Designing a minibinder against a cytokinin riboside 5'-monophosphate phosphoribohydrolase

The target was a cytokinin riboside 5'-monophosphate phosphoribohydrolase from Pseudomonadota, possibly a single domain of the full protein.

Target sequence: MRENATPTAWLTVYCASRLGKHEAYAEATRRLATLMLERNIGLVYGGSRIGLMGLIADTLIEGGGSVHGIMPTHLLNAEVNHPGLTTFEEVADMTERKRRMLALGDACLALPGGLGTLEELFEVWSWRQLDLHRKPIGLLNTAGYYDGLIGFMQHTVDVGLTRSEAAAHCLNAVEPEQLLPQLLPQCF

Its binding site combined a helical surface, including E23, R30, L55, D58 and E62, with loops around L19, I50 and V80. The binder was an 87-residue miniprotein that presented two helices to this site.

Starting binder: MSESERKRRQKARYRRMLRRRLKFLLEFLEYLKKRKAQLKRELRENKGDSEESRERRRELRAGIRLSAELIEDVIDMIKWALRQLAQ

Computed backbone of the complex, before any changes:
Amino acid sequence: MRENATPTAWLTVYCASRLGKHEAYAEATRRLATLMLERNIGLVYGGSRIGLMGLIADTLIEGGGSVHGIMPTHLLNAEVNHPGLTTFEEVADMTERKRRMLALGDACLALPGGLGTLEELFEVWSWRQLDLHRKPIGLLNTAGYYDGLIGFMQHTVDVGLTRSEAAAHCLNAVEPEQLLPQLLPQCF
Amino acid sequence: MSESERKRRQKARYRRMLRRRLKFLLEFLEYLKKRKAQLKRELRENKGDSEESRERRRELRAGIRLSAELIEDVIDMIKWALRQLAQ
């Protein structure tokens, strides 16, 4: 049985509070969590109990992993909070939530997700472009979910609105086993 | 520990997690249904013509719509968990 050892590193994960329609998203989320358990990587995430967010947190907790949730006090009712988290942080608003999620992780990963996930992703990507942090950023492109986004970002480079170096800050791979070692090589 | 034994333990852990999530999702669904019903009652009882009353009714209608959408999402999550447990 594993003791509550300090994680080797922390991964900030942005993802949906829904499951999506394709079984591949939930499966990739479970595989990511399993790999994180094997490598003693803790989770920093938005703190919700539902969707892919709840799934990754529950999978880690059930396996004895470390999970830190960050929630704005006034935006959630008590029924969506996750009572089994290793640690929990309440913050004043969404801006502070995003700041703390970035600050606490050693790398950032976006699972498949909608507007909230994309908003969080682009903020940390833009901040990386501005050199406000130097943390690795990755997209888990499960079943090609992010193909359109990757293609559009290349288009912005092609037309001269995004520098190629800035676009390259965000890594991607189809499988968690390919992506995570690039984000947290110290764990592998 | 053999690879076969490791796979069996991982499957058991996953199934325990799914059962705990299913319990939570069922309880959360009941909570959402009660909340939606409460909002509907409040909407029926709000009959004033003031701007404050009209604004409150708009808020109640929005809350009812959002509750209904979340109920559908939670039902999808319950169905998913049941399918996983049936495997």

All structures here were predicted by computer, and all outcomes came from scoring their interfaces, with nothing measured. Each trial made two binder edits and was compared with the reference, the best design up to that point.

Trial 1. The edits were M17->D and R83->L. On binder helix 1, M17 had rested against target L55, D58 and E62; on helix 2, R83 had formed a salt bridge with target E23. Computed binding went down sharply, and the edits were dropped. No reliable pose emerged. An aspartate beside two target acids was probably repelled, though the loss of R83 may also have mattered.

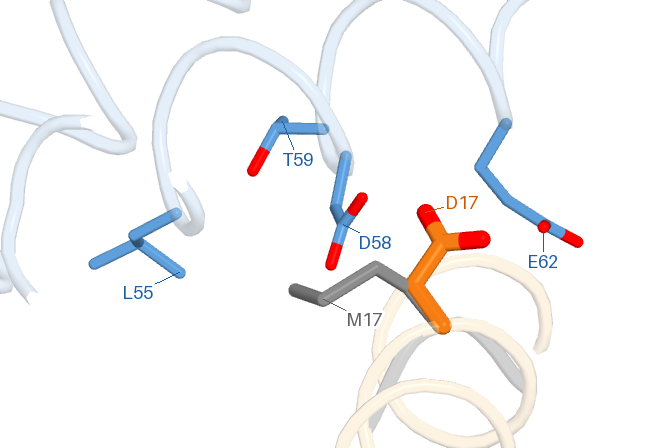
M17->D laid onto the reference pose near target L55, D58 and E62, with the old side chain gray, the new one orange and target residues blue. Throughout, dashed lines are the polar contacts of just the one model drawn; some don't hold up in repeat predictions, and the text doesn't count them.

Trial 2. R16->Y and F24->L altered helix 1, where R16 had paired with target E62 and F24 had lain against target R49 and I50. The variant was far inferior by the score and was set aside. It could not be placed with confidence. Tyrosine cannot form a salt bridge and leucine offers less surface than phenylalanine, so either edit could have contributed.

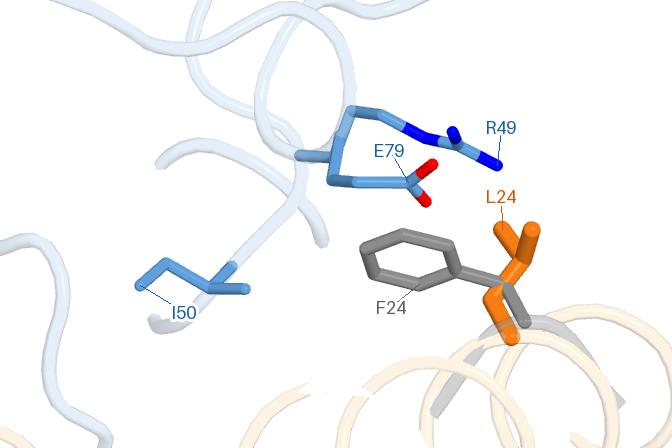
F24->L laid onto the reference pose near target R49, I50 and E79.

Trial 3. F28->Y came with M77->D. F28, on helix 1, had touched target I50, E79 and V80, and M77, on helix 2, had touched target L19, I50 and G51. The pair was predicted to strengthen binding and became the reference. Y28 kept I50 and V80 and hydrogen-bonded to the backbone of target A78, while D77 kept L19 and I50 and bonded to the G51 backbone. Satisfying exposed loop backbone plausibly outweighed a few packing losses, although the two contributions were not separated.

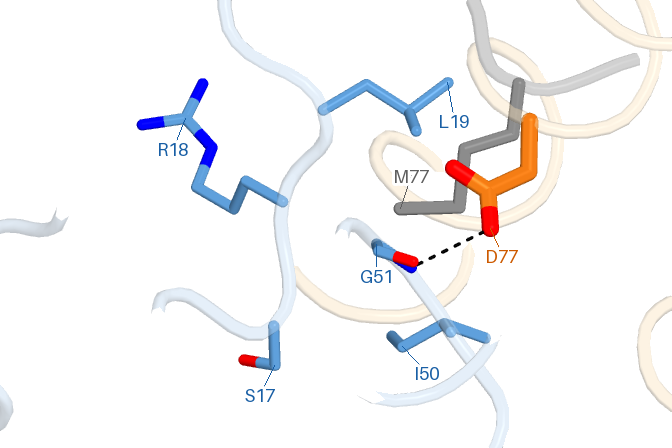
M77->D beside target L19, I50 and G51.

Trial 4. R20->N and R21->Q replaced neighboring arginines on helix 1. R20 had paired with target E62; R21 had paired with target D58 and hydrogen-bonded to the backbone of R49 and G54. Computed binding went down, so the reference stood. The binder took a different pose, with N20 lacking a stable partner and Q21 meeting target L19 and the R49 to G51 loop. Neutral amides apparently could not replace two salt bridges to this acidic surface.

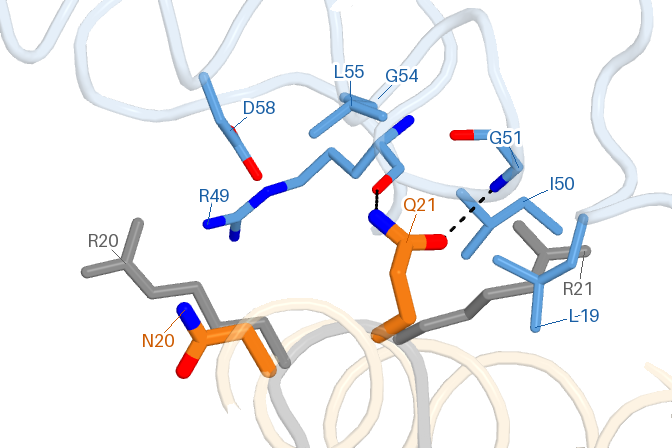
R21->Q and R20->N, with the old binder laid onto the new pose, near target R49, G51 and D58.

Trial 5. D77->S and Q84->E changed helix 2. D77 had held the target G51 backbone and touched L19 and I50, whereas Q84 had only grazed target E23. These edits were predicted to weaken binding and were not kept. The shorter S77 lost the hydrogen bond, and E84 put a negative charge near E23. Both were plausible costs.

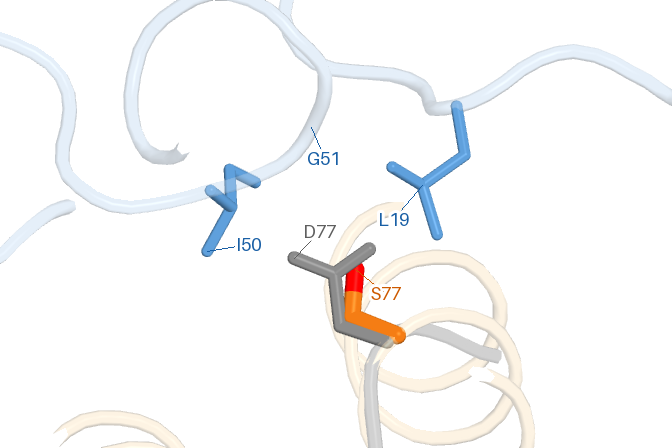
D77->S beside target L19, I50 and G51.

Trial 6. R21->Y was combined with L70->M. R21 had linked target D58 to the R49 and G54 backbone, while L70, on helix 2, had brushed target I50 and A78. By the score this variant was far inferior, and it was discarded. Its pose was uncertain. Losing arginine's charge and multiple hydrogen-bond donors seemed a likelier cause than the mild change at position 70.

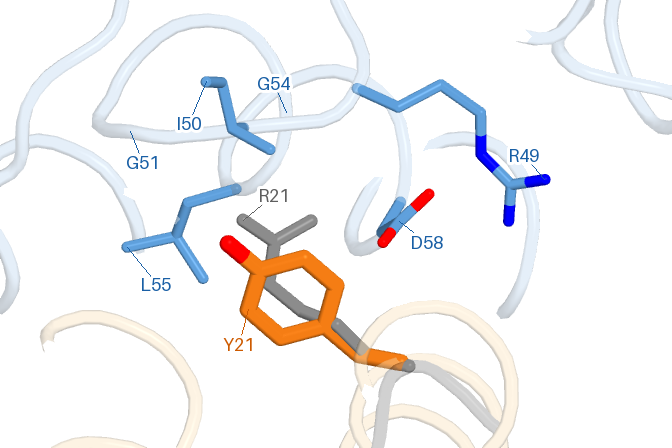
R21->Y laid onto the reference pose near target R49, G54 and D58.

Trial 7. Y14->W and R35->Y lay far apart on helix 1. Y14 had leaned on target R30, and R35 had had no consistent partner. Computed binding went up, and both edits were carried forward. W14 covered target L55 and T59 as well as R30, and Y35 settled against target N77 and A78. The new rings probably helped by burying more surface.

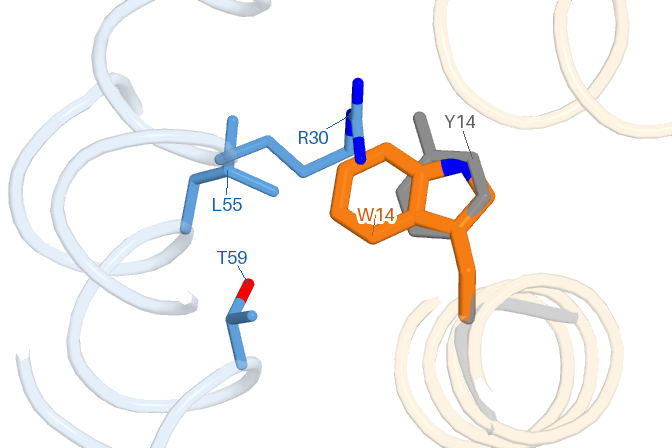
Y14->W beside target R30, L55 and T59.

Trial 8. F24->V and L25->E changed the middle of helix 1. F24 had by now been touching target R49 and V80, and L25 had skimmed target I50. The result was inferior by the score, leaving the reference in place. V24 reached only target P83, E25 made no salt bridge with target R49, and binder R21 lost its bond to the R49 backbone. Disturbing R21, or placing a charge near nonpolar I50, may have been the cost.

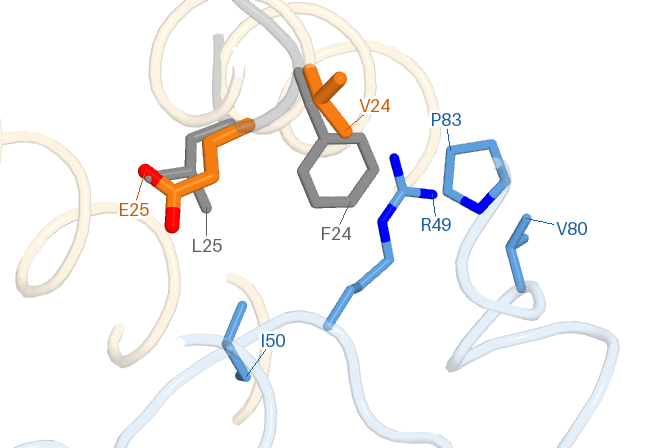
F24->V and L25->E beside target R49, I50, V80 and P83.

Trial 9. L66->R and K79->A were made on helix 2. L66 had contacted target A78, while binder K79 had made no lasting contact. Computed binding was essentially unchanged, and neither edit was adopted. R66 formed a salt bridge with target E79, and A79 stayed unengaged. The new bridge may merely have offset the lost packing.

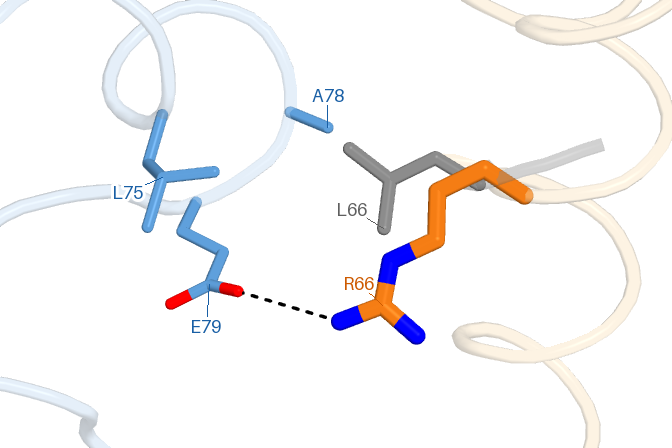
L66->R beside target L75, A78 and E79.

Trial 10. Q10->E and K11->E sat early in helix 1. Q10 had grazed target T34 and E38, and K11 had had no regular partner. This design was superior by the score and became the reference. Both glutamates formed salt bridges with target R30, and binder Q84 gained a hydrogen bond to target E23. Matching the charge of R30, and removing a nearby lysine, likely explained the gain.

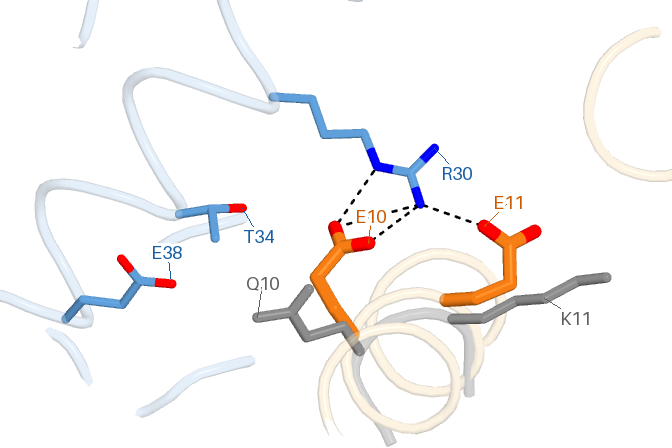
Q10->E and K11->E beside target R30, T34 and E38.

Trial 11. D76->H and R83->N replaced helix 2 residues that had been only lightly touching target L19 and E23, respectively. The score held about level, and the reference was retained. H76 packed against L19, but N83 had no partner and binder Q84 lost its bond to E23. Small gains and losses perhaps cancelled.

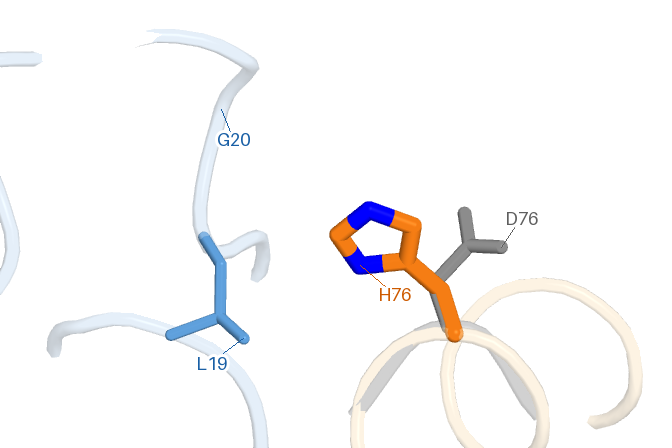
D76->H beside target L19 and G20.

Trial 12. F24->Q accompanied Q84->I. F24 had rested on target R49 and V80, and Q84 had hydrogen-bonded to target E23. Predicted binding hardly moved, so the edits were left behind. Both new side chains made only glancing contacts, while binder Y28 shifted from V80 to R49. Neither the ring at 24 nor the bond from 84 appeared essential.

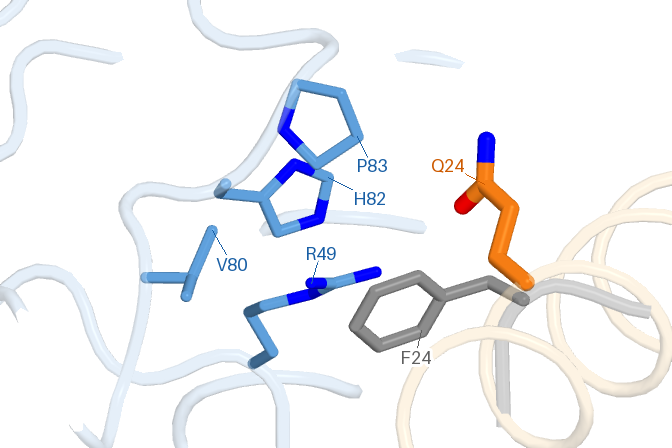
F24->Q beside target R49, V80, H82 and P83.

Trial 13. The edits were R21->I and L70->F. Besides its salt bridge and backbone bonds, R21 had packed against target G54 and L55; L70 had touched target A78. The pair was predicted to weaken binding greatly and was rejected. No dependable pose was found. Isoleucine offers none of arginine's polar interactions, and every replacement of R21 had accompanied a decline, though always alongside another edit.

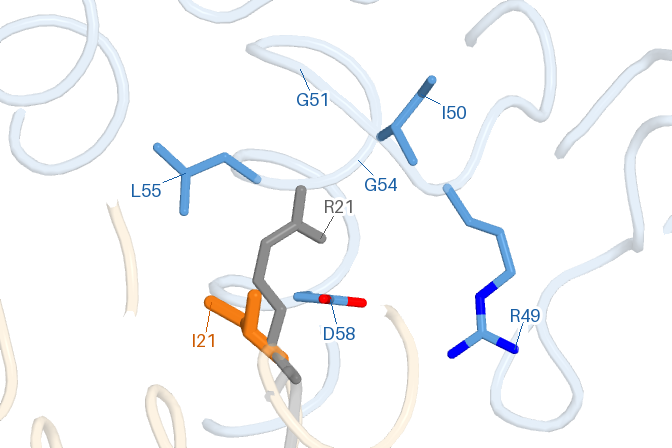
R21->I laid onto the reference pose near target R49, G54 and D58.

Trial 14. R20->K came with Y35->R. R20 had bridged to target E62, and Y35 had covered target N77 and A78. The variant was comparable by the score and was not taken forward. K20 preserved the bridge, suggesting that either positive side chain could serve. R35 found no partner and several binder contacts with A78 vanished, at little apparent cost.

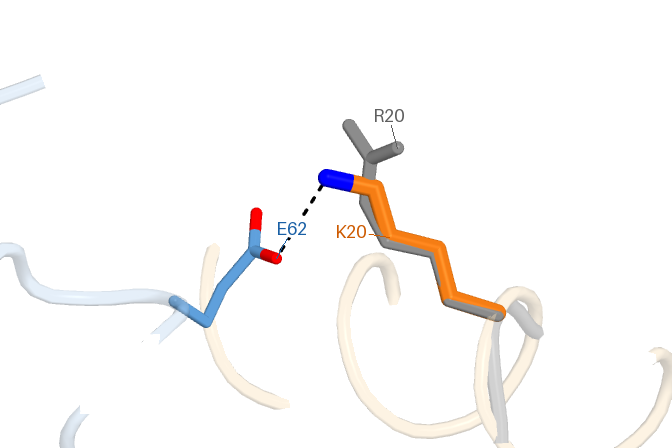
R20->K beside target E62.

Trial 15. Y35->R was paired with W80->F. Y35 had lain on target N77 and A78, while W80, on helix 2, had packed against target L19, A26 and L55 and hydrogen-bonded to E23. Computed binding stayed about the same, as did the reference. R35 was again unengaged, and F80 kept the packing without the hydrogen bond. A ring on this nonpolar patch seemed sufficient.

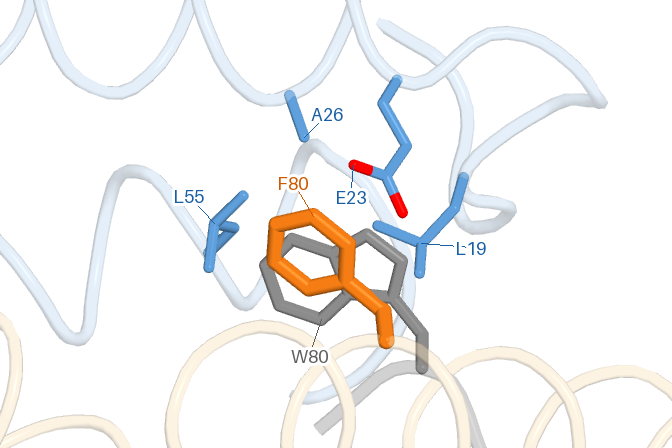
W80->F beside target L19, E23, A26 and L55.

Trial 16. R20->K and F24->N altered the residues that had met target E62 and target R49 and V80, respectively. No clear change in binding was predicted, and the edits were not retained. K20 kept the salt bridge, N24 only brushed R49, and binder Y28 picked up R49 and the target E79 backbone. Y28 may have compensated for the missing ring. This tolerance also cast suspicion on the partner edits in trials 2 and 8.

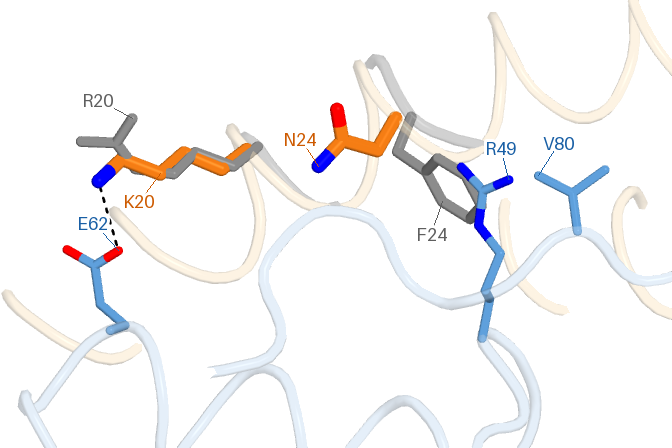
F24->N and R20->K beside target R49, E62 and V80.

Trial 17. E10->Y was combined with M17->A. E10 had paired with target R30, and M17 had spanned target L55, D58 and E62. Computed binding fell steeply, and the variant was abandoned. Y10 still packed on and hydrogen-bonded to R30, but A17 reached only E62, and binder W14 and R21 both lost packing contacts. As in trial 1, removing methionine may have left a gap over L55, although a salt bridge was lost too.

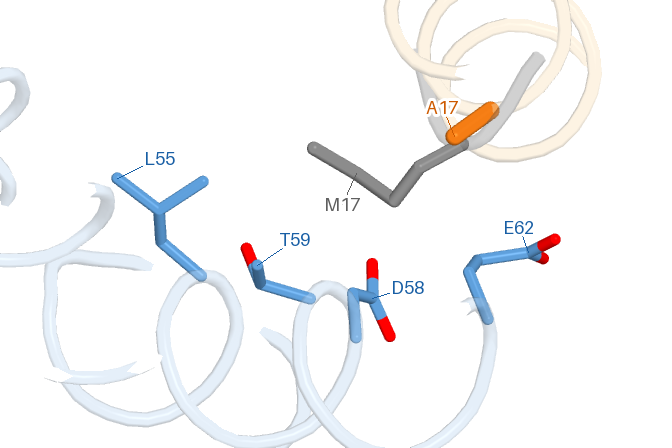
M17->A beside target L55, D58, T59 and E62.

Trial 18. W14->Y came with D76->M. W14 had covered target R30, L55 and T59, and D76 had skimmed target L19. The two designs were roughly equal by the score, so the reference remained. Y14 kept only R30, and M76 still just grazed L19. The contacts did not explain why the lost packing cost so little.

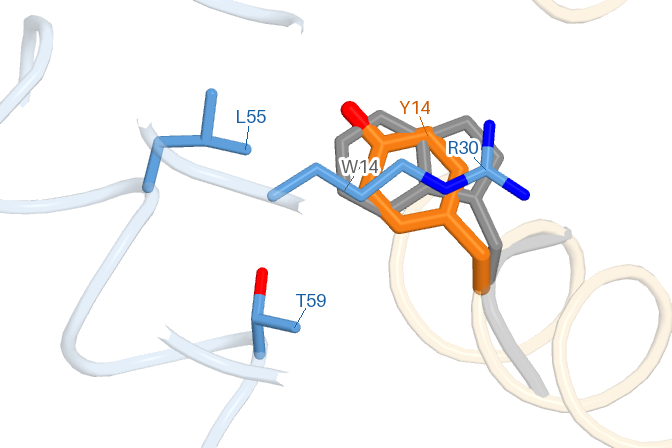
W14->Y beside target R30, L55 and T59.

The best design overall came from trial 10 and carried Q10->E, K11->E, Y14->W, F28->Y, R35->Y and M77->D. It was far superior to the start by the score, with a confidently predicted interface.

Final binder: MSESERKRREEARWRRMLRRRLKFLLEYLEYLKKYKAQLKRELRENKGDSEESRERRRELRAGIRLSAELIEDVIDDIKWALRQLAQ

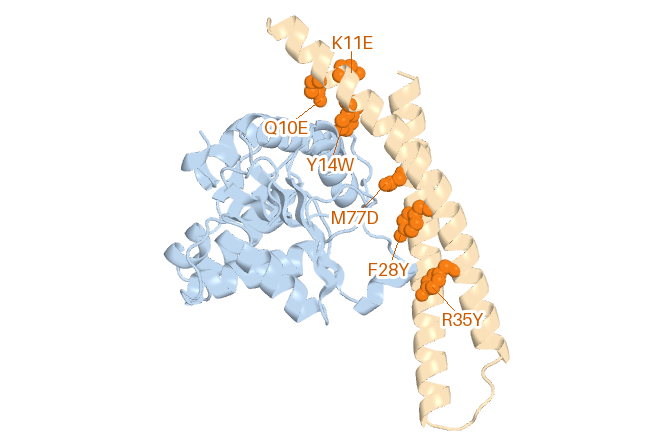
The whole final complex, with the target pale blue, the binder pale orange and side chains that differ from the start as orange spheres.

The predictions favored a helix 1 that matched the target's local charges: glutamates at binder positions 10 and 11 for target R30, arginine at 21 for D58 and the nearby backbone, and positive side chains at 16 and 20 for E62. They also favored methionine at 17 over target L55, aromatic rings at 14 and 80, and Y28 and D77 to hydrogen-bond with the target's loop backbone. Binder positions 24, 35, 66, 76 and 83 appeared more forgiving. The changes to avoid, judging from paired edits, were replacing R21, shrinking M17 or D77, and placing acids near target D58, E62 or E23.